# Designing an antibody Fv against RNA polymerase subunit sigma-70

The target is RNA polymerase subunit sigma-70 from Planctomycetaceae: MHFSTDGVINMNNDDNQTTETASEEHVRLIAQAQRRIYAFIFSLVGHATDADDILQETNVVLWRKRETYEPGTNYLAWAFAIARLQVLSHRSEKARKGLKFDDNLLEKIAKVASTETEQYDRRSAALQNCLQKITATQRELIARRYQPDGTVISLAADIGKTSKAVSESLRRVREKLRLCIERTLAAEARL

The starting Fv, with VH and VL each numbered sequentially: VH: EVQLVQSGAEVKKPGSSVKVSCKASGGTISNYAISWVRQAPGQGLEWMGGIVPIIDIINYAQKFQGRVTITADESTSTAYMELSSLRSEDTAVYYCARGTLKDFNGFDSWGQGTLVTVSS VL: NFMLTQPHSVSESPGKTVTISCTRSSGNIALNNVYWYQQRPGSAPTTVIYRNSKRPSGVPDRFSGSIDSSSNSASLTISGLKTEDEADYYCQSSDVIIAIAVFGGGTKLTVL

Predicted complex (target, then binder):
């Protein structure tokens, strides 16, 4: 009865201090992975709105199915596999509704499905390299937008600009990154 | 090293249904794709459909659309295939097969097979 | 939908090399993984090649897989043939759409 009476000293706080619940650990894993998961999805779909929607759907699965993640294994590999399935599911849903997709996107998805795990690492590495090629201001804009509580509205207020101006700046930075990633992967590509 | 263990052989009359189970022994099905593949006597392998439980996707081969139902129970690590309106040409060995999330279009493990005999 | 066409049977002597082809009727074979399964009489299939050319643990390195984009085909090559290699062999591939699988018609390998 650890909490049965006043004056009970929690002398085992050291155990509690070193112990993190599986749920708390998983929240950290999701949060730490957000930028890489988004970059992975964006490299496949090329549209910020679609990428945001698919990231949200992916996060729901990452949380709801968190007990299927095997601790100690490569979290990003597991999360990227789910994200790729969500991209494919999103594409199938749009095709069923008769919406047209870019044929180049279907080819990219098929290529990712046929490649090894190290190709996923190359996409993440390409993004990190490309982030170094944009200005510090642009990098900060992206970083602040994708903080857990980041919004275009809050970012616009913080820097004294309109939401429209911030959205356009983000669009330009995302497009620059997308092109840089595609050039980097194309230069390294072998079938 | 996960084993897929299927339910036992069945003898059925035409017009009835059969439900075959596939349990992942020593593991889970939540991070996997589970497919059903049949083989009539002396014939090749024929894909019937599959399920990816983690994202709730089920696909059926067009030939079986409307007659086959594939489900998964993640809590018992068991997948099911039910084939209705049985005919004599449905006599076959029915296999479950497992793919990974990274490689969900192929199979790394096969069940032992379940013989379903449809006869009057 | 697409089809995968395999020769009905092949035969070769022990110690020799055999190649089993798998030709895709439509779509690009290089955009989807190809898998190869071995099935001995009365047994369930077992996977001998995955993702075009990879071998599962326990599969001898004399089994190899390859893709030829120009002929839209895949090949299973078995070198140093042994009598225990006598089996039915199936190729399998998919569409870019998830969870759709197509098997080849199967090839009976006889080792004489």
């Amino acid at each position: 009865m650890h909490f049965s009476t006043d004056g009970v000293i929690n002398m085992n706080n050291d155990d509690n201090q070193t112990t993190e619940t599986a749920s708390e650990e998983h929240v950290r894993l999701i949060a730490q992975a957000q930028r890489r998961i988004y970059a992975f999805i964006f490299s496949l779909v090329g549209h910020a709105t679609d990428a945001d929607d698919i990231l949200q759907e992916t996060n729901v699965v990452l949380w709801r199915k968190r007990e299927t993640y095997e601790p100690g294994t490569n979290y990003l590999a597991w999360a990227f596999a789910i994200a790729r399935l969500q991209v494919l599911s999103h594409r199938s849903e749009k095709a069923r509704k008769g919406l047209k997709f870019d044929d180049n996107l279907l080819e990219k998805i098929a290529k990712v499905a046929s490649t090894e795990t190290e190709q996923y690492d190359r996409r993440s590495a390409a993004l990190q390299n490309c982030l170094q090629k944009i200005t510090a201001t642009q990098r900060e804009l992206i970083a602040r937008r994708y903080q857990p509580d980041g919004t275009v509205i809050s970012l616009a207020a913080d820097i004294g600009k309109t939401s429209k101006a911030v959205s356009e700046s983000l669009r330009r930075v995302r497009e620059k990154l997308r092109l840089c990633i595609e050039r980097t992967l194309a230069a390294e590509a072998r079938l | 090293e996960v084993q897929l263990v299927q339910s036992g052989a069945e003898v059925k009359k035409p017009g009835s249904s059969v439900k075959v189970s596939c349990k992942a022994s020593g593991g889970t099905i939540s991070n996997y794709a589970i497919s059903w593949v049949r083989q009539a006597p002396g014939q090749g392998l024929e894909w019937m459909g599959g399920i990816v439980p983690i994202i709730d996707i089920i696909n059926y081969a067009q030939k079986f659309q409307g007659r086959v139902t594939i489900t998964a129970d993640e809590s018992t690590s068991t997948a099911y295939m039910e084939l209705s309106s049985l005919r004599s040409e449905d006599t076959a060995v029915y296999y479950c097969a497992r793919g990974t999330l990274k490689d969900f279009n192929g199979f790394d493990s096969w069940g032992q097979g379940t013989l379903v005999t449809v006869s009057s | 939908n697409f089809m995968l066409t395999q020769p009905h049977s092949v035969s070769e002597s022990p110690g020799k090399t055999v190649t089993i082809s798998c030709t895709r009727s439509s779509g690009n074979i290089a955009l989807n993984n190809v898998y190869w399964y071995q099935q001995r009489p009365g047994s369930a299939p077992t996977t001998v090649i995955y993702r075009n050319s990879k071998r599962p643990s326990g599969v001898p390195d004399r089994f190899s897989g390859s893709i030829d984009s120009s002929s839209n085909s895949a090949s299973l090559t078995i070198s140093g043939l042994k009598t225990e290699d006598e089996a039915d062999y199936y190729c399998q591939s998919s569409d870019v759409i998830i969870a759709i699988a197509v098997f080849g018609g199967g090839t009976k390998l006889t080792v004489l």

Nothing here is measured in a laboratory: structures and binding effects alike are computed predictions.

1. What does the swap VL R51H do, given that this CDR-L2 arginine only grazes target T115 and E116? Predicted affinity is essentially unchanged, so the starting Fv remains the working design. The histidine makes no lasting contact, which suggests that the arginine's long, charged side chain contributes little here.

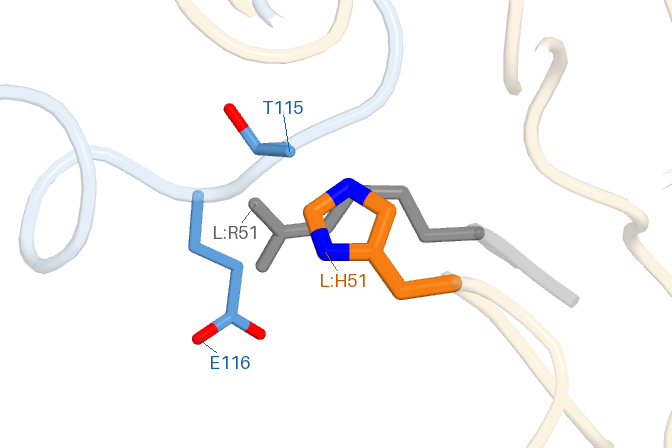
VL R51H is shown with the old side chain in gray, the new one in orange, and target T115 and E116 in blue. The close-ups each come from a single predicted structure, whose polar contacts are dashed; a bond that most other predictions lack is treated as absent in the text.

2. VH I54, in CDR-H2, rests against target K65 and I82, so how does the aromatic swap I54Y fare? The variant is predicted to bind far worse and is dropped. No reliable bound structure emerges, leaving its contacts unknown. One possibility is that the tyrosine ring is too bulky for the space that isoleucine fills.

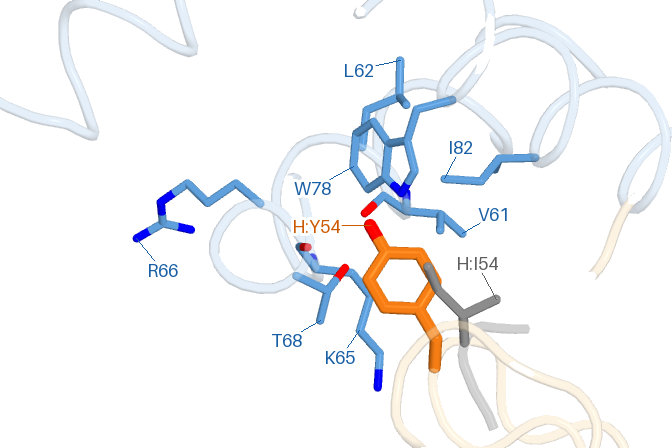
VH I54Y is laid onto the earlier design's pose, among target residues including V61, K65, T68, W78 and I82.

3. What happens with VH K102N/VL V96D, where the CDR-H3 lysine hydrogen-bonds to target R84 through its backbone and the CDR-L3 valine touches target A110? Predicted affinity increases, and both swaps enter the working design. VH N102 keeps the backbone bond, while VL D96 lies against target L106. Elsewhere, the backbone of VH P53 bonds to target K65 and VL I98 meets target L85 and S89, though VH N31 loses its packing against target T68. The gain may come from this wider resettling, and neither swap can be credited alone.

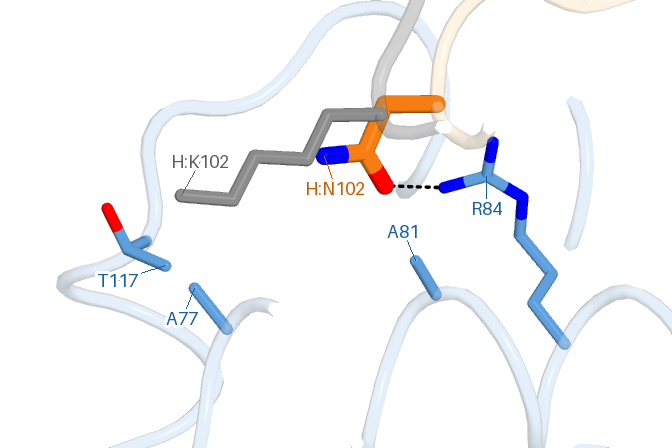
VH K102N appears with target A77, A81, R84 and T117.

4. Does VH N105L matter, when this CDR-H3 asparagine has no stable contact with the target? The variant is expected to be a stronger binder, and the swap is kept. Leucine also stays clear of the target, but VL D96 now meets target L88 and VL I97 meets target R91. The backbone bonds from VH P53 to target K65 and from VH L101 to target R84 disappear, as does the contact of VL I98 with target L85. The effect is probably indirect, perhaps through how the loops sit together.

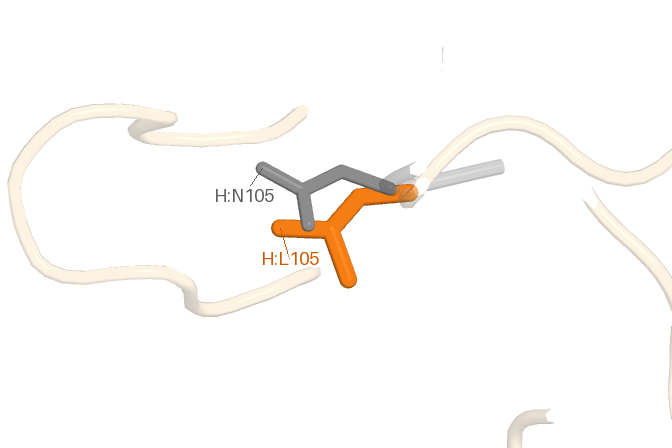
VH N105L is shown with no target residue near enough to draw.

5. In CDR-L3, VL D96 now forms a salt bridge with target R84 and touches target L88, while VL A99 has no regular target partner, so what follows from D96L/A99G? The pair is predicted to bind better and is carried forward. Leucine gives up the salt bridge but stays against target L88, and glycine makes no consistent contact. Either the hydrophobic pairing of leucines or glycine's greater backbone freedom could help, and this round cannot separate them.

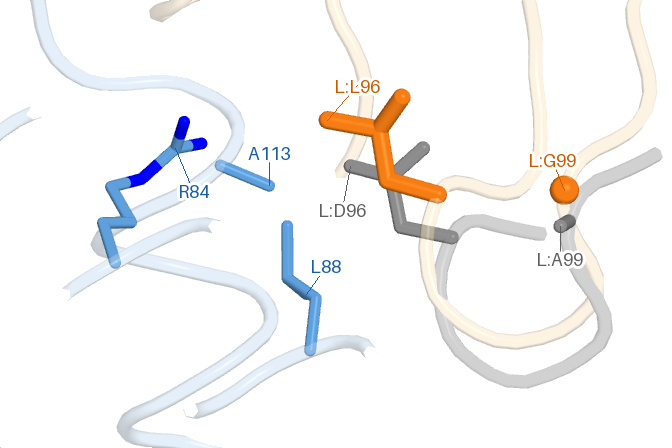
VL D96L/A99G is drawn with target R84, L88 and A113.

6. How does VH I57L/VL N33G compare, given that the CDR-H2 isoleucine brushes target S89, and the CDR-L1 asparagine bonds to the backbone of target A113 and touches target S114? Predicted binding stays about level, and neither swap is kept. Leucine still skims target S89, glycine loses the asparagine's contacts, and VL I97 picks up target L106. The asparagine's contacts seem either dispensable or easily offset.

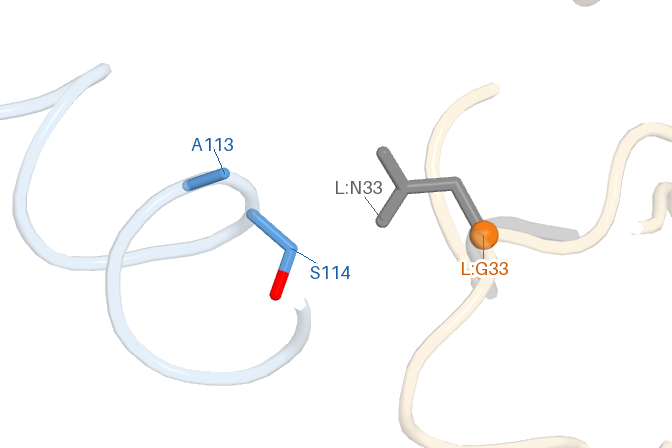
VL N33G is shown beside target A113 and S114.

7. What if the same CDR-H2 swap comes in VH N31F/I57L, replacing both the isoleucine near target S89 and a CDR-H1 asparagine that hydrogen-bonds to target W78 and the backbone of target T68? Predicted affinity decreases sharply, and the working design stands. The variant cannot be placed on the target with confidence. Since VH I57L is tolerated in round 6, suspicion falls on the phenylalanine, which is larger than asparagine and has no side-chain groups for those hydrogen bonds.

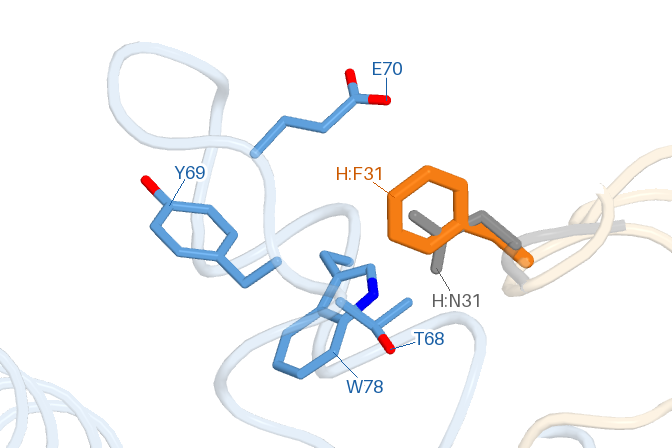
VH N31F is overlaid on the earlier design's pose, with target T68, Y69, E70 and W78.

8. What does VL N33D do by itself, putting a negative charge where asparagine contacts target A113 and S114? The variant is expected to bind about as well as the working design and is set aside. Aspartate holds neither contact, while VL L31 gains one with target D103. Together with round 6, this suggests that the interface depends little on VL N33.

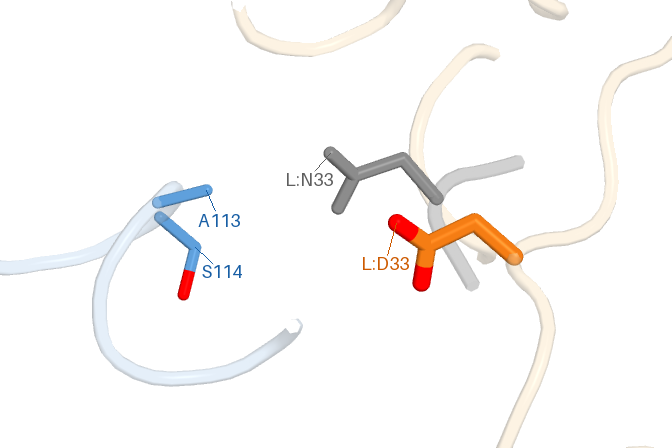
VL N33D appears next to target A113 and S114.

9. VH I54 now nestles among target K65, T68, W78 and I82, and VL K54 in CDR-L2 has no persistent contact, so where does VH I54L/VL K54N lead? Predicted affinity hardly moves, and the working design is unchanged. Leucine keeps those neighbours except target W78, the asparagine finds no partner, and VL I97 reaches target L106. Set beside round 2, this suggests that VH position 54 accepts an aliphatic side chain of similar size more readily than a large ring.

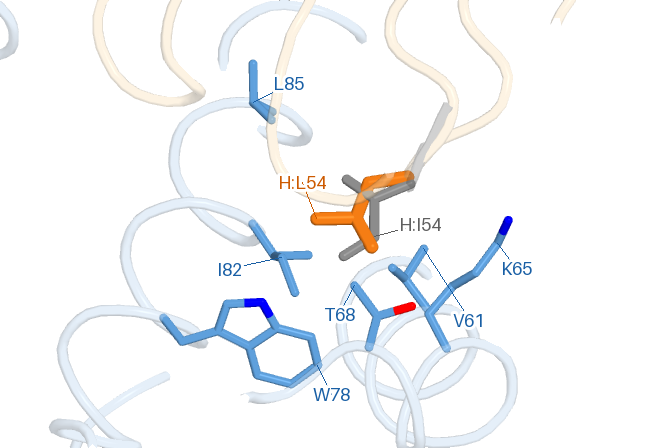
VH I54L is drawn among target V61, K65, T68, W78, I82 and L85.

10. What comes of VL L96D, which returns the leucine lying against target L88 to aspartate while leaving VL G99 in place? The two designs are predicted to bind about equally, so leucine stays. Aspartate touches target L88 and restores the salt bridge to target R84, which may make up for its poorer hydrophobic fit. The tie points to VL A99G as the likelier source of the gain in round 5.

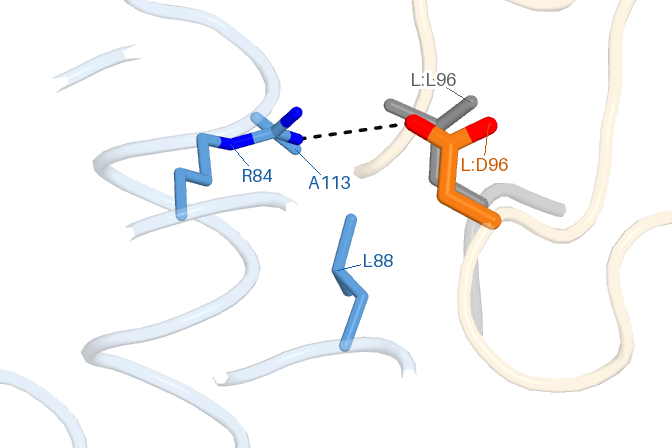
VL L96D is shown with target R84, L88 and A113.

11. How does VH I57R fare, placing a long, charged side chain where isoleucine only skims target S89? It is predicted to bind better and joins the working design. Arginine hydrogen-bonds to target S92, while VH V52 settles against target L85 and VL I97 against target L106. Its reach and its ability to donate hydrogen bonds probably let it use a serine hydroxyl that neither isoleucine nor leucine can engage.

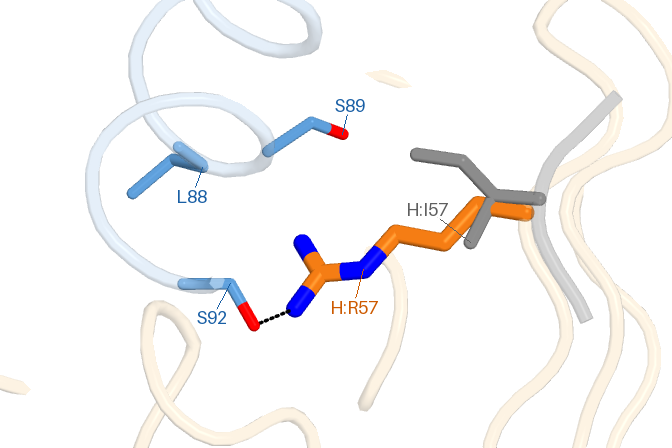
VH I57R appears with target L88, S89 and S92.

12. What is the effect of VH I55L/VL L96T, where the CDR-H2 isoleucine presses on target V61 and L85 and the CDR-L3 leucine on target L88? The variant is expected to be a much weaker binder and is discarded. Both new residues keep those partners, yet VH R57 loses its bond to target S92, and packing is lost between VH N31 and target T68 and between VH V52 and target L85. Altered side-chain branching may shift the surrounding loops, but neither swap is tested alone.

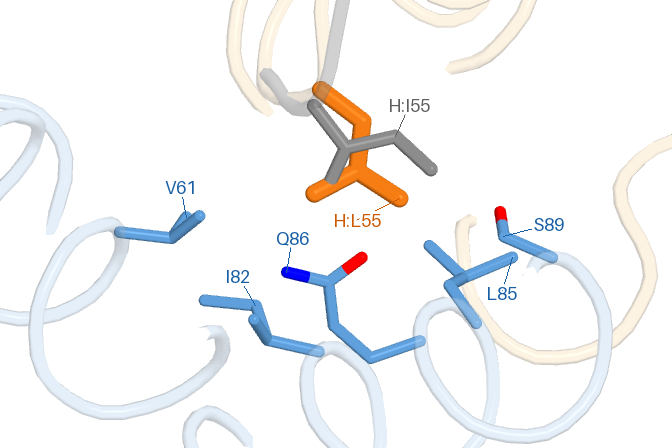
VH I55L is drawn with target V61, I82, L85, Q86 and S89.

13. VH N102 touches and hydrogen-bonds to target T117, VL I97 in CDR-L3 lies against target R91 and L106, and their backbones bond to target R84 and S92 respectively, so what does VH N102S/VL I97L do? Predicted affinity decreases, and the pair is left behind. Those backbone bonds survive, and serine trades the bond to target T117 for bonds to target D121. VH T100 also engages target D121, and VH L101 meets target Y120. However, VL L97 misses target L106, and VH V52 and L101 both leave target L85. The lost hydrophobic packing may outweigh the new polar contacts, though each swap's share is unknown.

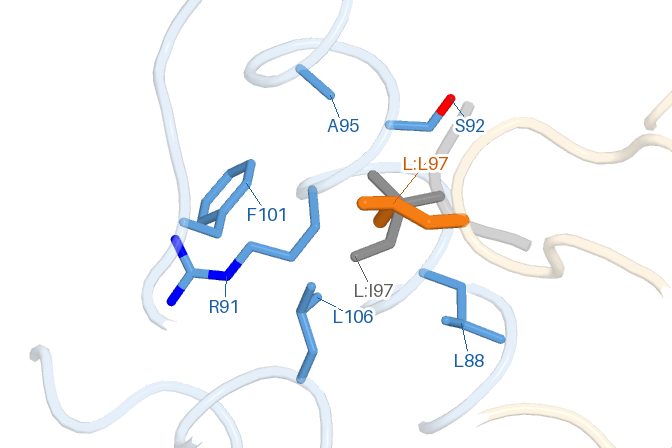
VL I97L is shown among target L88, R91, S92, A95, F101 and L106.

14. What happens when VH L101S puts a small polar residue in place of the CDR-H3 leucine covering target A81 and L85? The variant is predicted to bind far worse, so leucine is retained. There is no trustworthy model of the complex to inspect, but serine is probably too short and too polar to cover this hydrophobic patch.

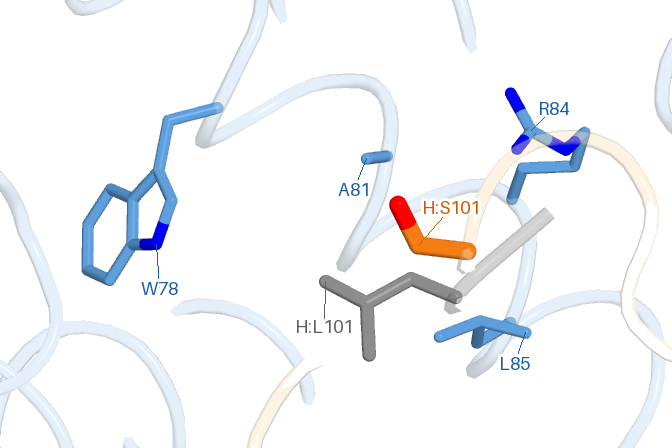
VH L101S is superimposed on the earlier design's pose, with target W78, A81, R84 and L85.

The best design overall is the working design from round 11, which is predicted to bind far better than the start. It differs from the start by VH I57R/K102N/N105L and VL V96L/A99G.

Its sequence is: VH: EVQLVQSGAEVKKPGSSVKVSCKASGGTISNYAISWVRQAPGQGLEWMGGIVPIIDRINYAQKFQGRVTITADESTSTAYMELSSLRSEDTAVYYCARGTLNDFLGFDSWGQGTLVTVSS VL: NFMLTQPHSVSESPGKTVTISCTRSSGNIALNNVYWYQQRPGSAPTTVIYRNSKRPSGVPDRFSGSIDSSSNSASLTISGLKTEDEADYYCQSSDLIIGIAVFGGGTKLTVL

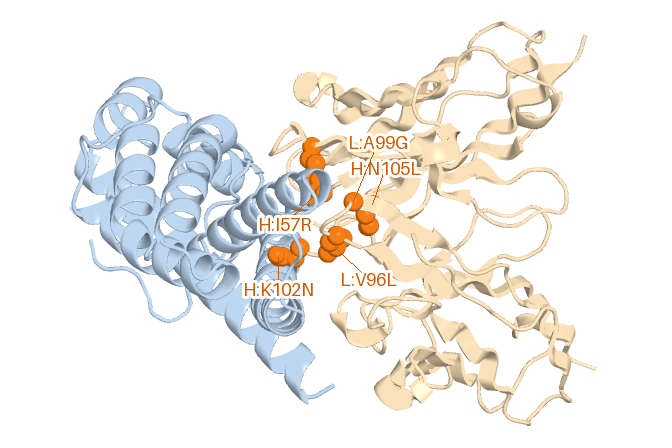
The whole final complex shows the target in pale blue, the binder in pale orange, and side chains that differ from the start as orange spheres.

The predictions favor a binder that covers the target's helical surface with closely fitting hydrophobic side chains. Target L85 is central, contacted by VH V52, I55, L101 and F104. Nearby, isoleucine or leucine at VH position 54 suits target K65 and I82, while VL I97 spans target R91 and L106. VL position 96 can meet target L88 with either leucine or an aspartate that also pairs with target R84.

Around this core, they favor well-placed polar groups: VH N31 for target T68 and W78, VH R57 for target S92, and VH N102 for target T117, with its backbone bonded to target R84. VH L105 and probably VL G99 help without steady contacts of their own, whereas VL positions 33, 51 and 54 tolerate the swaps tried.

The predictions argue against tyrosine at VH position 54, serine at VH position 101 and probably an aromatic ring at VH position 31. Even isoleucine-to-leucine swaps deserve caution at VH position 55 and VL position 97, since each belongs to a pair that loses packing on target L85 and lowers predicted affinity.